Student: The target is human Staphylococcal nuclease domain-containing protein 1, TNase-like domain: KPVNAIIEHVRDGSVVRALLLPDYYLVTVMLSGIKCPTFRREADGSETPEPFAAEAKFFTESRLLQRDVQIILESCHNQNILGTILHPNGNITELLLKEGFARCVDWSIAVYTRGAEKLRAAERFAKERRLRIWRD

The starting nanobody is: QLQLVESGGGLVQPGGSLRLSCAASGFTVRDYYMAWVRQPHGKGLEYIATILPKRGGKWYSDSVKGRFTISRDNAKNTLYLQMNSLKPEDTAMYYCARLARRGLRLEIDYKGQGTQVTVSS

Folding the sequences together gives this model.
Amino acid sequence: KPVNAIIEHVRDGSVVRALLLPDYYLVTVMLSGIKCPTFRREADGSETPEPFAAEAKFFTESRLLQRDVQIILESCHNQNILGTILHPNGNITELLLKEGFARCVDWSIAVYTRGAEKLRAAERFAKERRLRIWRD
Amino acid sequence: QLQLVESGGGLVQPGGSLRLSCAASGFTVRDYYMAWVRQPHGKGLEYIATILPKRGGKWYSDSVKGRFTISRDNAKNTLYLQMNSLKPEDTAMYYCARLARRGLRLEIDYKGQGTQVTVSS
Repeated sequence: KPVNAIIEHVRDGSVVRALLLPDYYLVTVMLSGIKCPTFRREADGSETPEPFAAEAKFFTESRLLQRDVQIILESCHNQNILGTILHPNGNITELLLKEGFARCVDWSIAVYTRGAEKLRAAERFAKERRLRIWRD
Repeated sequence: QLQLVESGGGLVQPGGSLRLSCAASGFTVRDYYMAWVRQPHGKGLEYIATILPKRGGKWYSDSVKGRFTISRDNAKNTLYLQMNSLKPEDTAMYYCARLARRGLRLEIDYKGQGTQVTVSS
């Protein structure tokens, strides 16, 4: 059951904060099936990006930040929601994989409802072309 | 010392326009989720528009989407609601509200006195 939402903040390429409407829930949503490079918090409060973390974040921000979207809430895991974000310009989960910004995650892909094989194929596309996180 | 003062309401004919203002003091409007809510006589509160902190993403209920525009002027610390193509169904008391997170929800933590909007021929 898709819910209406606005993406309020993008933590990294695969993790966002969304305001769910009309009920006004403010939740963290992790994209089901994938994981992007993230930002490691250091003891001094600074953040150290993993390779391509900033680029993956920007990829997601430029497409979703402050936009009306629909989110499929696929699972709840340790107070985090796993979901898929629907936008007319495409499925960001597949796009992140195909661009080499994300990898498939076995435990998470099990709850993905839009065809796990499509995610695996998008990942293979990026691996074969040694895109971004696959460049070695 | 938090204060929200709505103004700009009044009587208007169907199809007309009004601009509501909400002067805020005691806090910085840009830093909070702000909303316009309305209450028709004898009915409950309806959230009609919300503006997000800082970057200012906007949401509208289906009842007003395409006709109303929420905005803010950070220099004047003021929230606005531009209301176009007004209908008799828009008749209500209109309130400016500040929202705060309570658990997993945003809720009204402060609301002004309201300004009446009446749409009638």

Tutor: Every structure and outcome here is a computed prediction, with no experiment to confirm it.

Student: Numbering sequentially along each chain, the first step is Tyr33→Phe/Gly57→Ala in the binder. What happens?

Tutor: The modelled interaction gets stronger, and this becomes the incumbent, the design that later mutations build on. Phe33 gives up tyrosine's hydrogen bond to target Glu8, but still rests against it and also reaches target Leu26. Ala57 packs against target Gln66, where glycine made a backbone hydrogen bond. Extra nonpolar contact may explain the gain, though neither mutation can be credited alone.

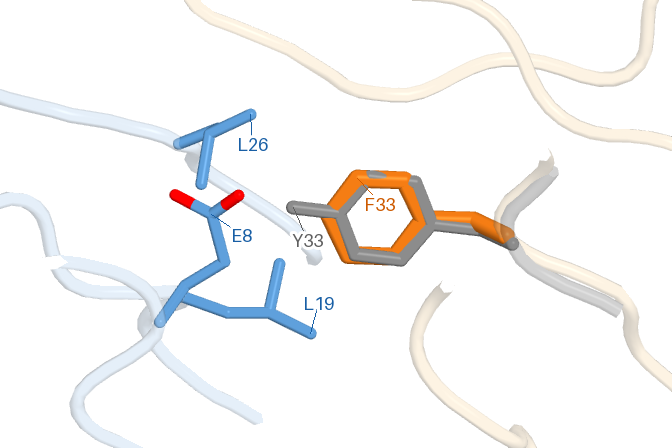
Binder Tyr33→Phe beside target Glu8, Leu19 and Leu26, with the old side chain gray, the new one orange and the target's residues blue. Here and below, any dashes link polar atoms that lie close in one sampled model; the text follows the consensus of the predictions, so the two can differ.

Student: What about Arg55→Thr/Leu106→Ser?

Tutor: The pair is predicted to be severely damaging, so the incumbent stays. Arg55 lay against target Leu65 and Gln66. Leu106 nestled among target Leu19, Tyr24 and Leu26, with its backbone hydrogen-bonded to Tyr24's. The mutant cannot be placed reliably on the target, but a small polar serine seems a poor match for that hydrophobic patch.

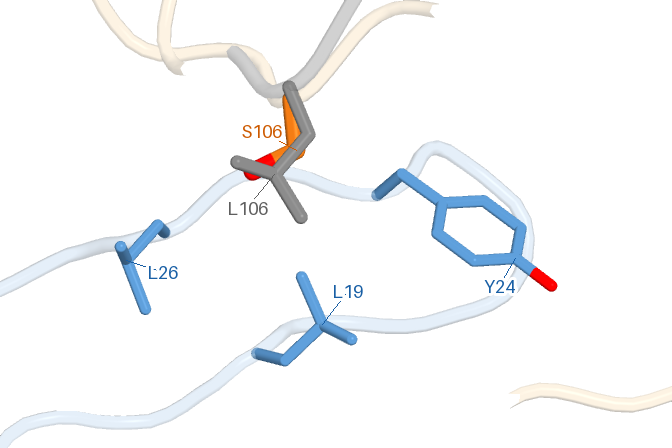
Binder Leu106→Ser with target Leu19, Tyr24 and Leu26.

Student: And Arg55→Gly on its own?

Tutor: It is predicted to be tolerated, with no clear change, and is not kept. Glycine only grazes target Gln66, and binder Leu104 loses touch with target Gln79. Meanwhile, binder Gly56 gains a backbone hydrogen bond to Gln66, and Ala57 reaches target Ile6. The arginine looks dispensable, which casts suspicion on Ser106 in the previous step.

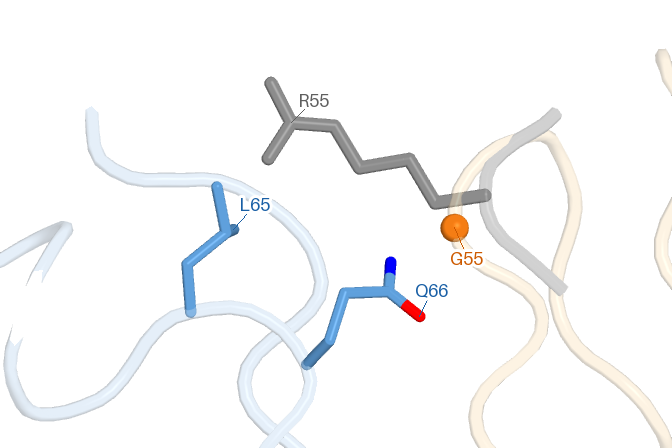
Binder Arg55→Gly with target Leu65 and Gln66.

Student: How does Phe33→Tyr/Ile108→Met fare?

Tutor: It is predicted to bind more weakly and is dropped. Tyr33 recovers its hydrogen bond to target Glu8 but leaves target Leu26. Binder Arg105 loses its bond to the backbone of target Asp23, although binder Pro53 and Gly56 gain backbone bonds to target Gln66. Neither residue at 108 contacts the target consistently, so tyrosine is the likelier cause.

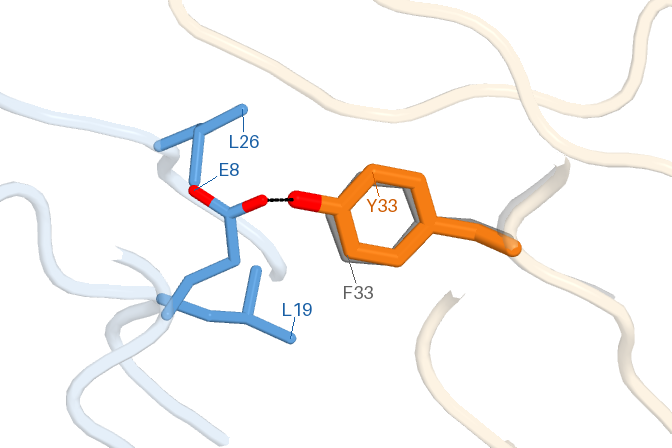
Binder Phe33→Tyr with target Glu8, Leu19 and Leu26.

Student: What does Leu104→Ile/Arg105→Lys do?

Tutor: The modelled interaction gets slightly stronger, and both mutations carry forward. Ile104 keeps the backbone pairing with target Leu26 and the contact with target Tyr25, while trading target Gln79 for Val27, a more natural partner for a hydrophobic side chain. Lys105 still lies along Tyr25 without arginine's hydrogen bond to target Asp23, so that bond appears optional.

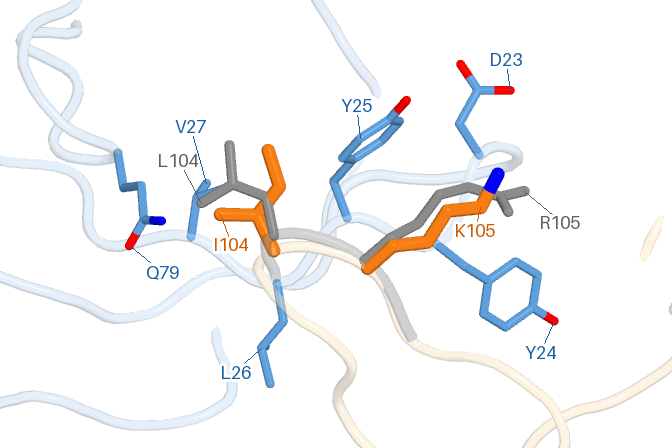
Binder Leu104→Ile/Arg105→Lys with target Asp23 through Val27 and Gln79.

Student: Next is Arg101→Ile. What follows?

Tutor: Predicted binding weakens, so Arg101 stays. Arginine sits near target Arg17, and removing that like charge might look helpful. However, it also hydrogen-bonds to the backbone of target Leu26. Isoleucine keeps only the packing there, and binder Phe33 loses its own contact with Leu26. Those losses probably outweigh any relief from repulsion.

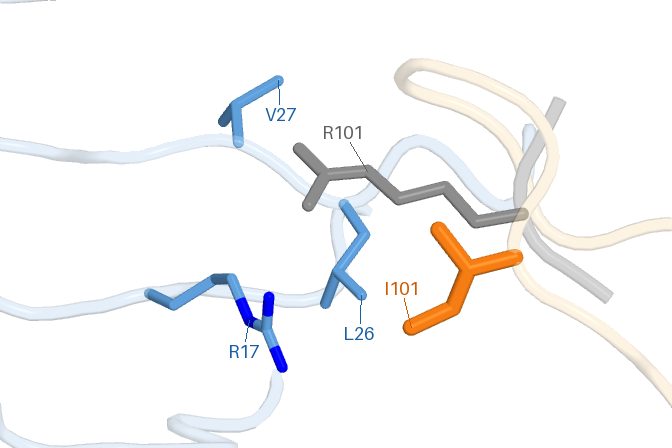
Binder Arg101→Ile with target Arg17, Leu26 and Val27.

Student: And Leu52→Asn/Lys105→Met?

Tutor: This design is predicted to bind far more weakly and is discarded. Leu52 covered target Ile6 and Glu8, and Lys105 leaned on target Tyr25. No trustworthy arrangement emerges for the mutant, so its contacts are unknown. A polar amide beside Ile6 could be costly, but methionine may contribute too.

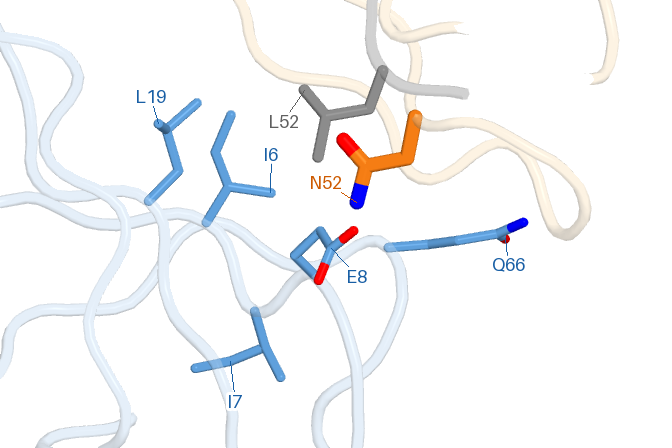
Binder Leu52→Asn with target Ile6, Ile7, Glu8, Leu19 and Gln66.

Student: What comes of Trp59→Tyr/Ile104→Leu?

Tutor: The combination is predicted to be slightly advantageous and becomes the incumbent. Tyr59 meets target Leu21, Pro22 and Tyr24 just as tryptophan did, so a smaller ring seems sufficient. The restored Leu104 holds on to target Val27 and the backbone bond with Leu26, but lets go of Tyr25. These contacts do not explain the gain.

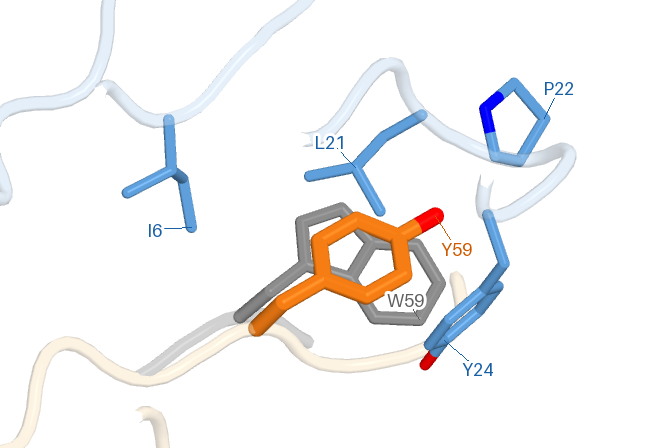
Binder Trp59→Tyr with target Ile6, Leu21, Pro22 and Tyr24.

Student: How about Phe33→His?

Tutor: The modelled interaction gets weaker, and Phe33 remains. Histidine hydrogen-bonds to target Glu8 but misses target Leu26, while binder Leu104 shifts from target Val27 to Gln79. Tyrosine made the same trade at 33, which suggests that a nonpolar ring spanning Glu8 and Leu26 is worth more than that hydrogen bond.

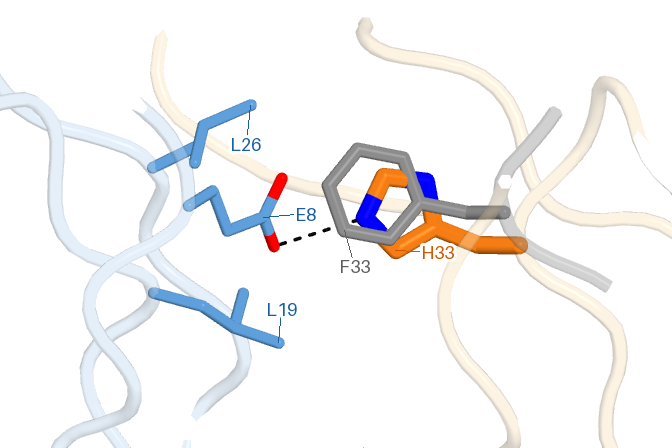
Binder Phe33→His with target Glu8, Leu19 and Leu26.

Student: Arg55→Gly comes up again, on the present incumbent. What is the result?

Tutor: This time it is predicted to bind slightly more tightly, and it is kept. As before, packing against target Leu65 and Gln66 shrinks to a faint brush with Gln66, which offers no evident reason for a gain. The binder now differs at 59 and 105, so this small effect may depend on context.

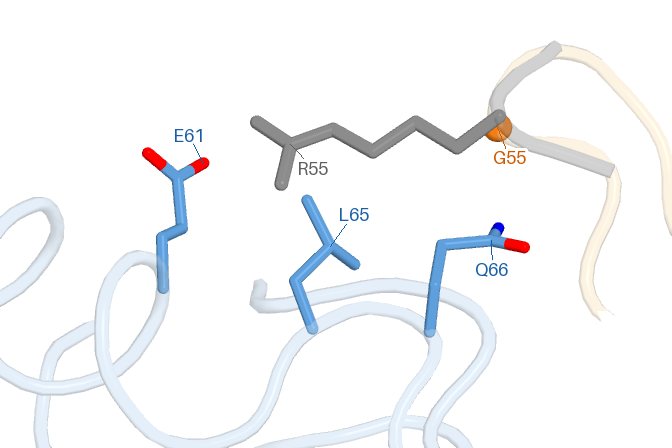
Binder Arg55→Gly with target Glu61, Leu65 and Gln66.

Student: What happens with Arg30→Asn/Ala57→Gly?

Tutor: Predicted binding is essentially unchanged, and the incumbent stands. Position 30 has no lasting contact with the target either way. Gly57 keeps the backbone hydrogen bond that alanine now makes to target Gln66, but loses the packing. Elsewhere, binder Gly56, Leu104 and Leu106 lose contacts with target Gln66, Val27 and Leu26, respectively. Binder Phe33 picks up target Leu19 and binder Leu52 picks up Gln66, perhaps compensating.

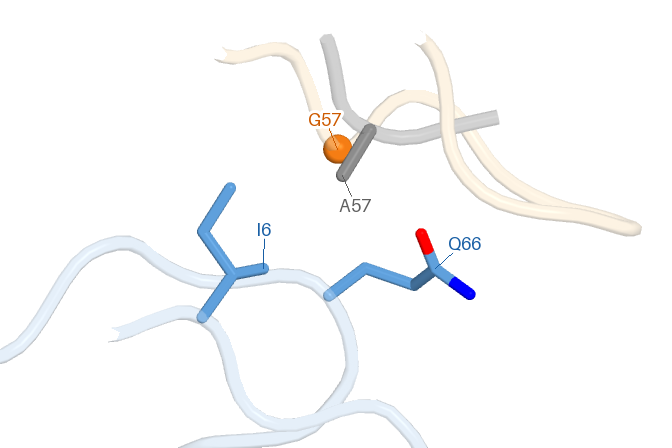
Binder Ala57→Gly with target Ile6 and Gln66.

Student: And Ala57→Gly/Tyr59→Trp?

Tutor: That pair is predicted to be damaging and is set aside. Gly57 again loses its packing on target Gln66, with the same shifts elsewhere, while Trp59 touches target Leu21, Pro22 and Tyr24 as tyrosine did. Since glycine was tolerated in the previous step, the bulkier tryptophan is the likelier problem, though its contacts do not show why.

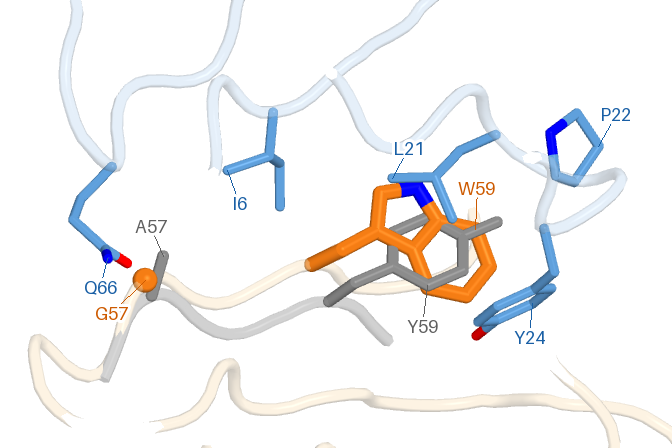
Binder Ala57→Gly/Tyr59→Trp with target Ile6, Leu21, Pro22, Tyr24 and Gln66.

Student: Where does Phe33→Ile/Leu104→Asn lead?

Tutor: To a weaker modelled interaction, so neither is adopted. Ile33 hardly reaches target Glu8 and no longer meets target Leu26, which also loses its packing with binder Leu106. Asn104 preserves the backbone bond to Leu26 but rests on target Tyr25 instead of Val27. Both mutations remove hydrophobic contact, and either could be responsible.

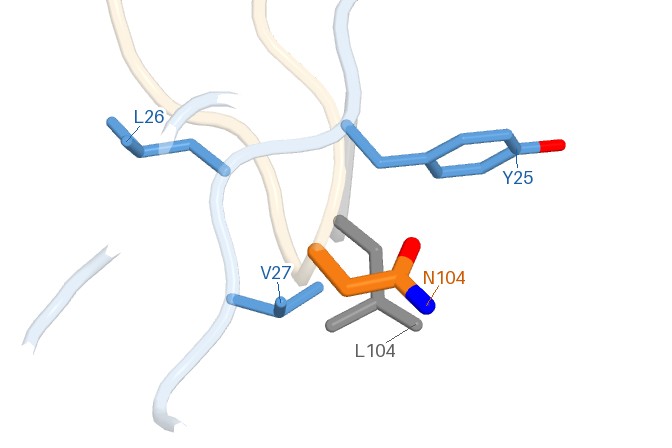
Binder Leu104→Asn with target Tyr25, Leu26 and Val27.

Student: What about Leu52→Met/Tyr59→Trp?

Tutor: Binding is predicted to be much weaker, and the incumbent holds. Met52 still touches target Ile6 and Glu8, and Trp59 keeps tyrosine's partners. Binder Phe33 gains target Leu19, while binder Arg101 loses its hydrogen bond to the backbone of target Leu26. That loss may matter, as may leucine's branched shape, but the contacts hardly account for so large a drop.

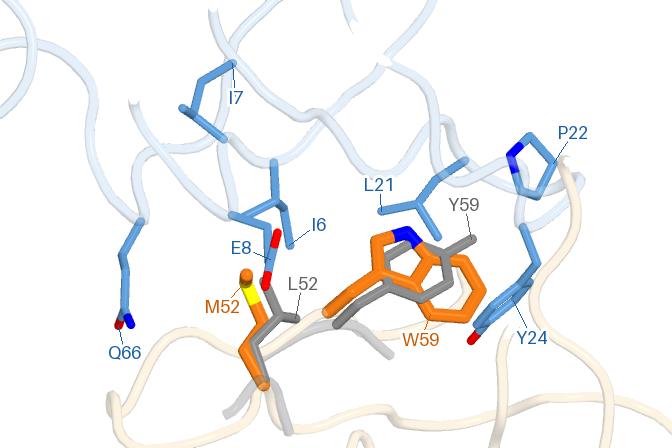
Binder Leu52→Met/Tyr59→Trp with target residues including Ile6, Glu8, Leu21, Pro22 and Tyr24.

Student: Which design is best overall?

Tutor: The incumbent, carrying Tyr33→Phe/Arg55→Gly/Gly57→Ala/Trp59→Tyr/Arg105→Lys. It is predicted to bind far more tightly than the starting nanobody, and its interface is modelled with confidence.

Its sequence is: QLQLVESGGGLVQPGGSLRLSCAASGFTVRDYFMAWVRQPHGKGLEYIATILPKGGAKYYSDSVKGRFTISRDNAKNTLYLQMNSLKPEDTAMYYCARLARRGLKLEIDYKGQGTQVTVSS

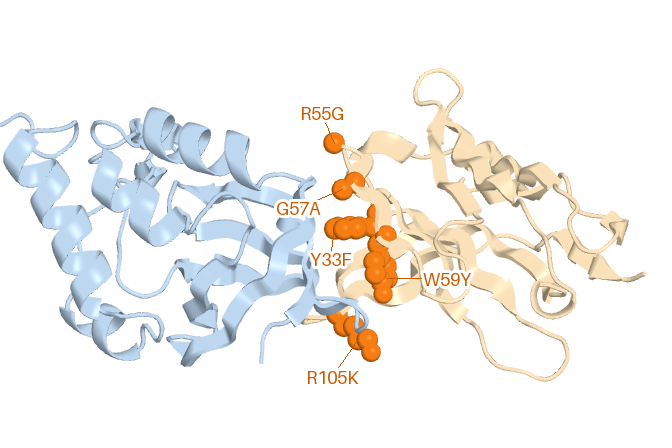
The whole final complex, with the target pale blue, the binder pale orange and the side chains that differ from the start as orange spheres.

Student: So what does this target want from a binder?

Tutor: The predictions favor hydrophobic cover over its strands, anchored by hydrogen bonds to its backbone. Binder Leu104 and Leu106 pair with the backbones of target Leu26 and Tyr24. Leucine suits 106, either leucine or isoleucine serves at 104, and lysine or arginine at 105 can lie along target Tyr25. Binder Arg101 is preferred to isoleucine despite the nearby positive charge.

They also favor phenylalanine at binder position 33, bridging target Glu8 and Leu26, leucine at 52 over target Ile6, and probably tyrosine at 59 against target Leu21, Pro22 and Tyr24. Binder Tyr47, Thr50 and Leu99 also surround Tyr24, though no step varies them. Near target Gln66, small residues at binder positions 55 to 57 suffice, with the backbone supplying hydrogen bonds.

The predictions argue against trading Phe33's packing for a hydrogen bond. With less certainty, because the mutations come in pairs, they also discourage small polar residues at 52, 104 and 106, methionine at 52, isoleucine at 33 and tryptophan at 59.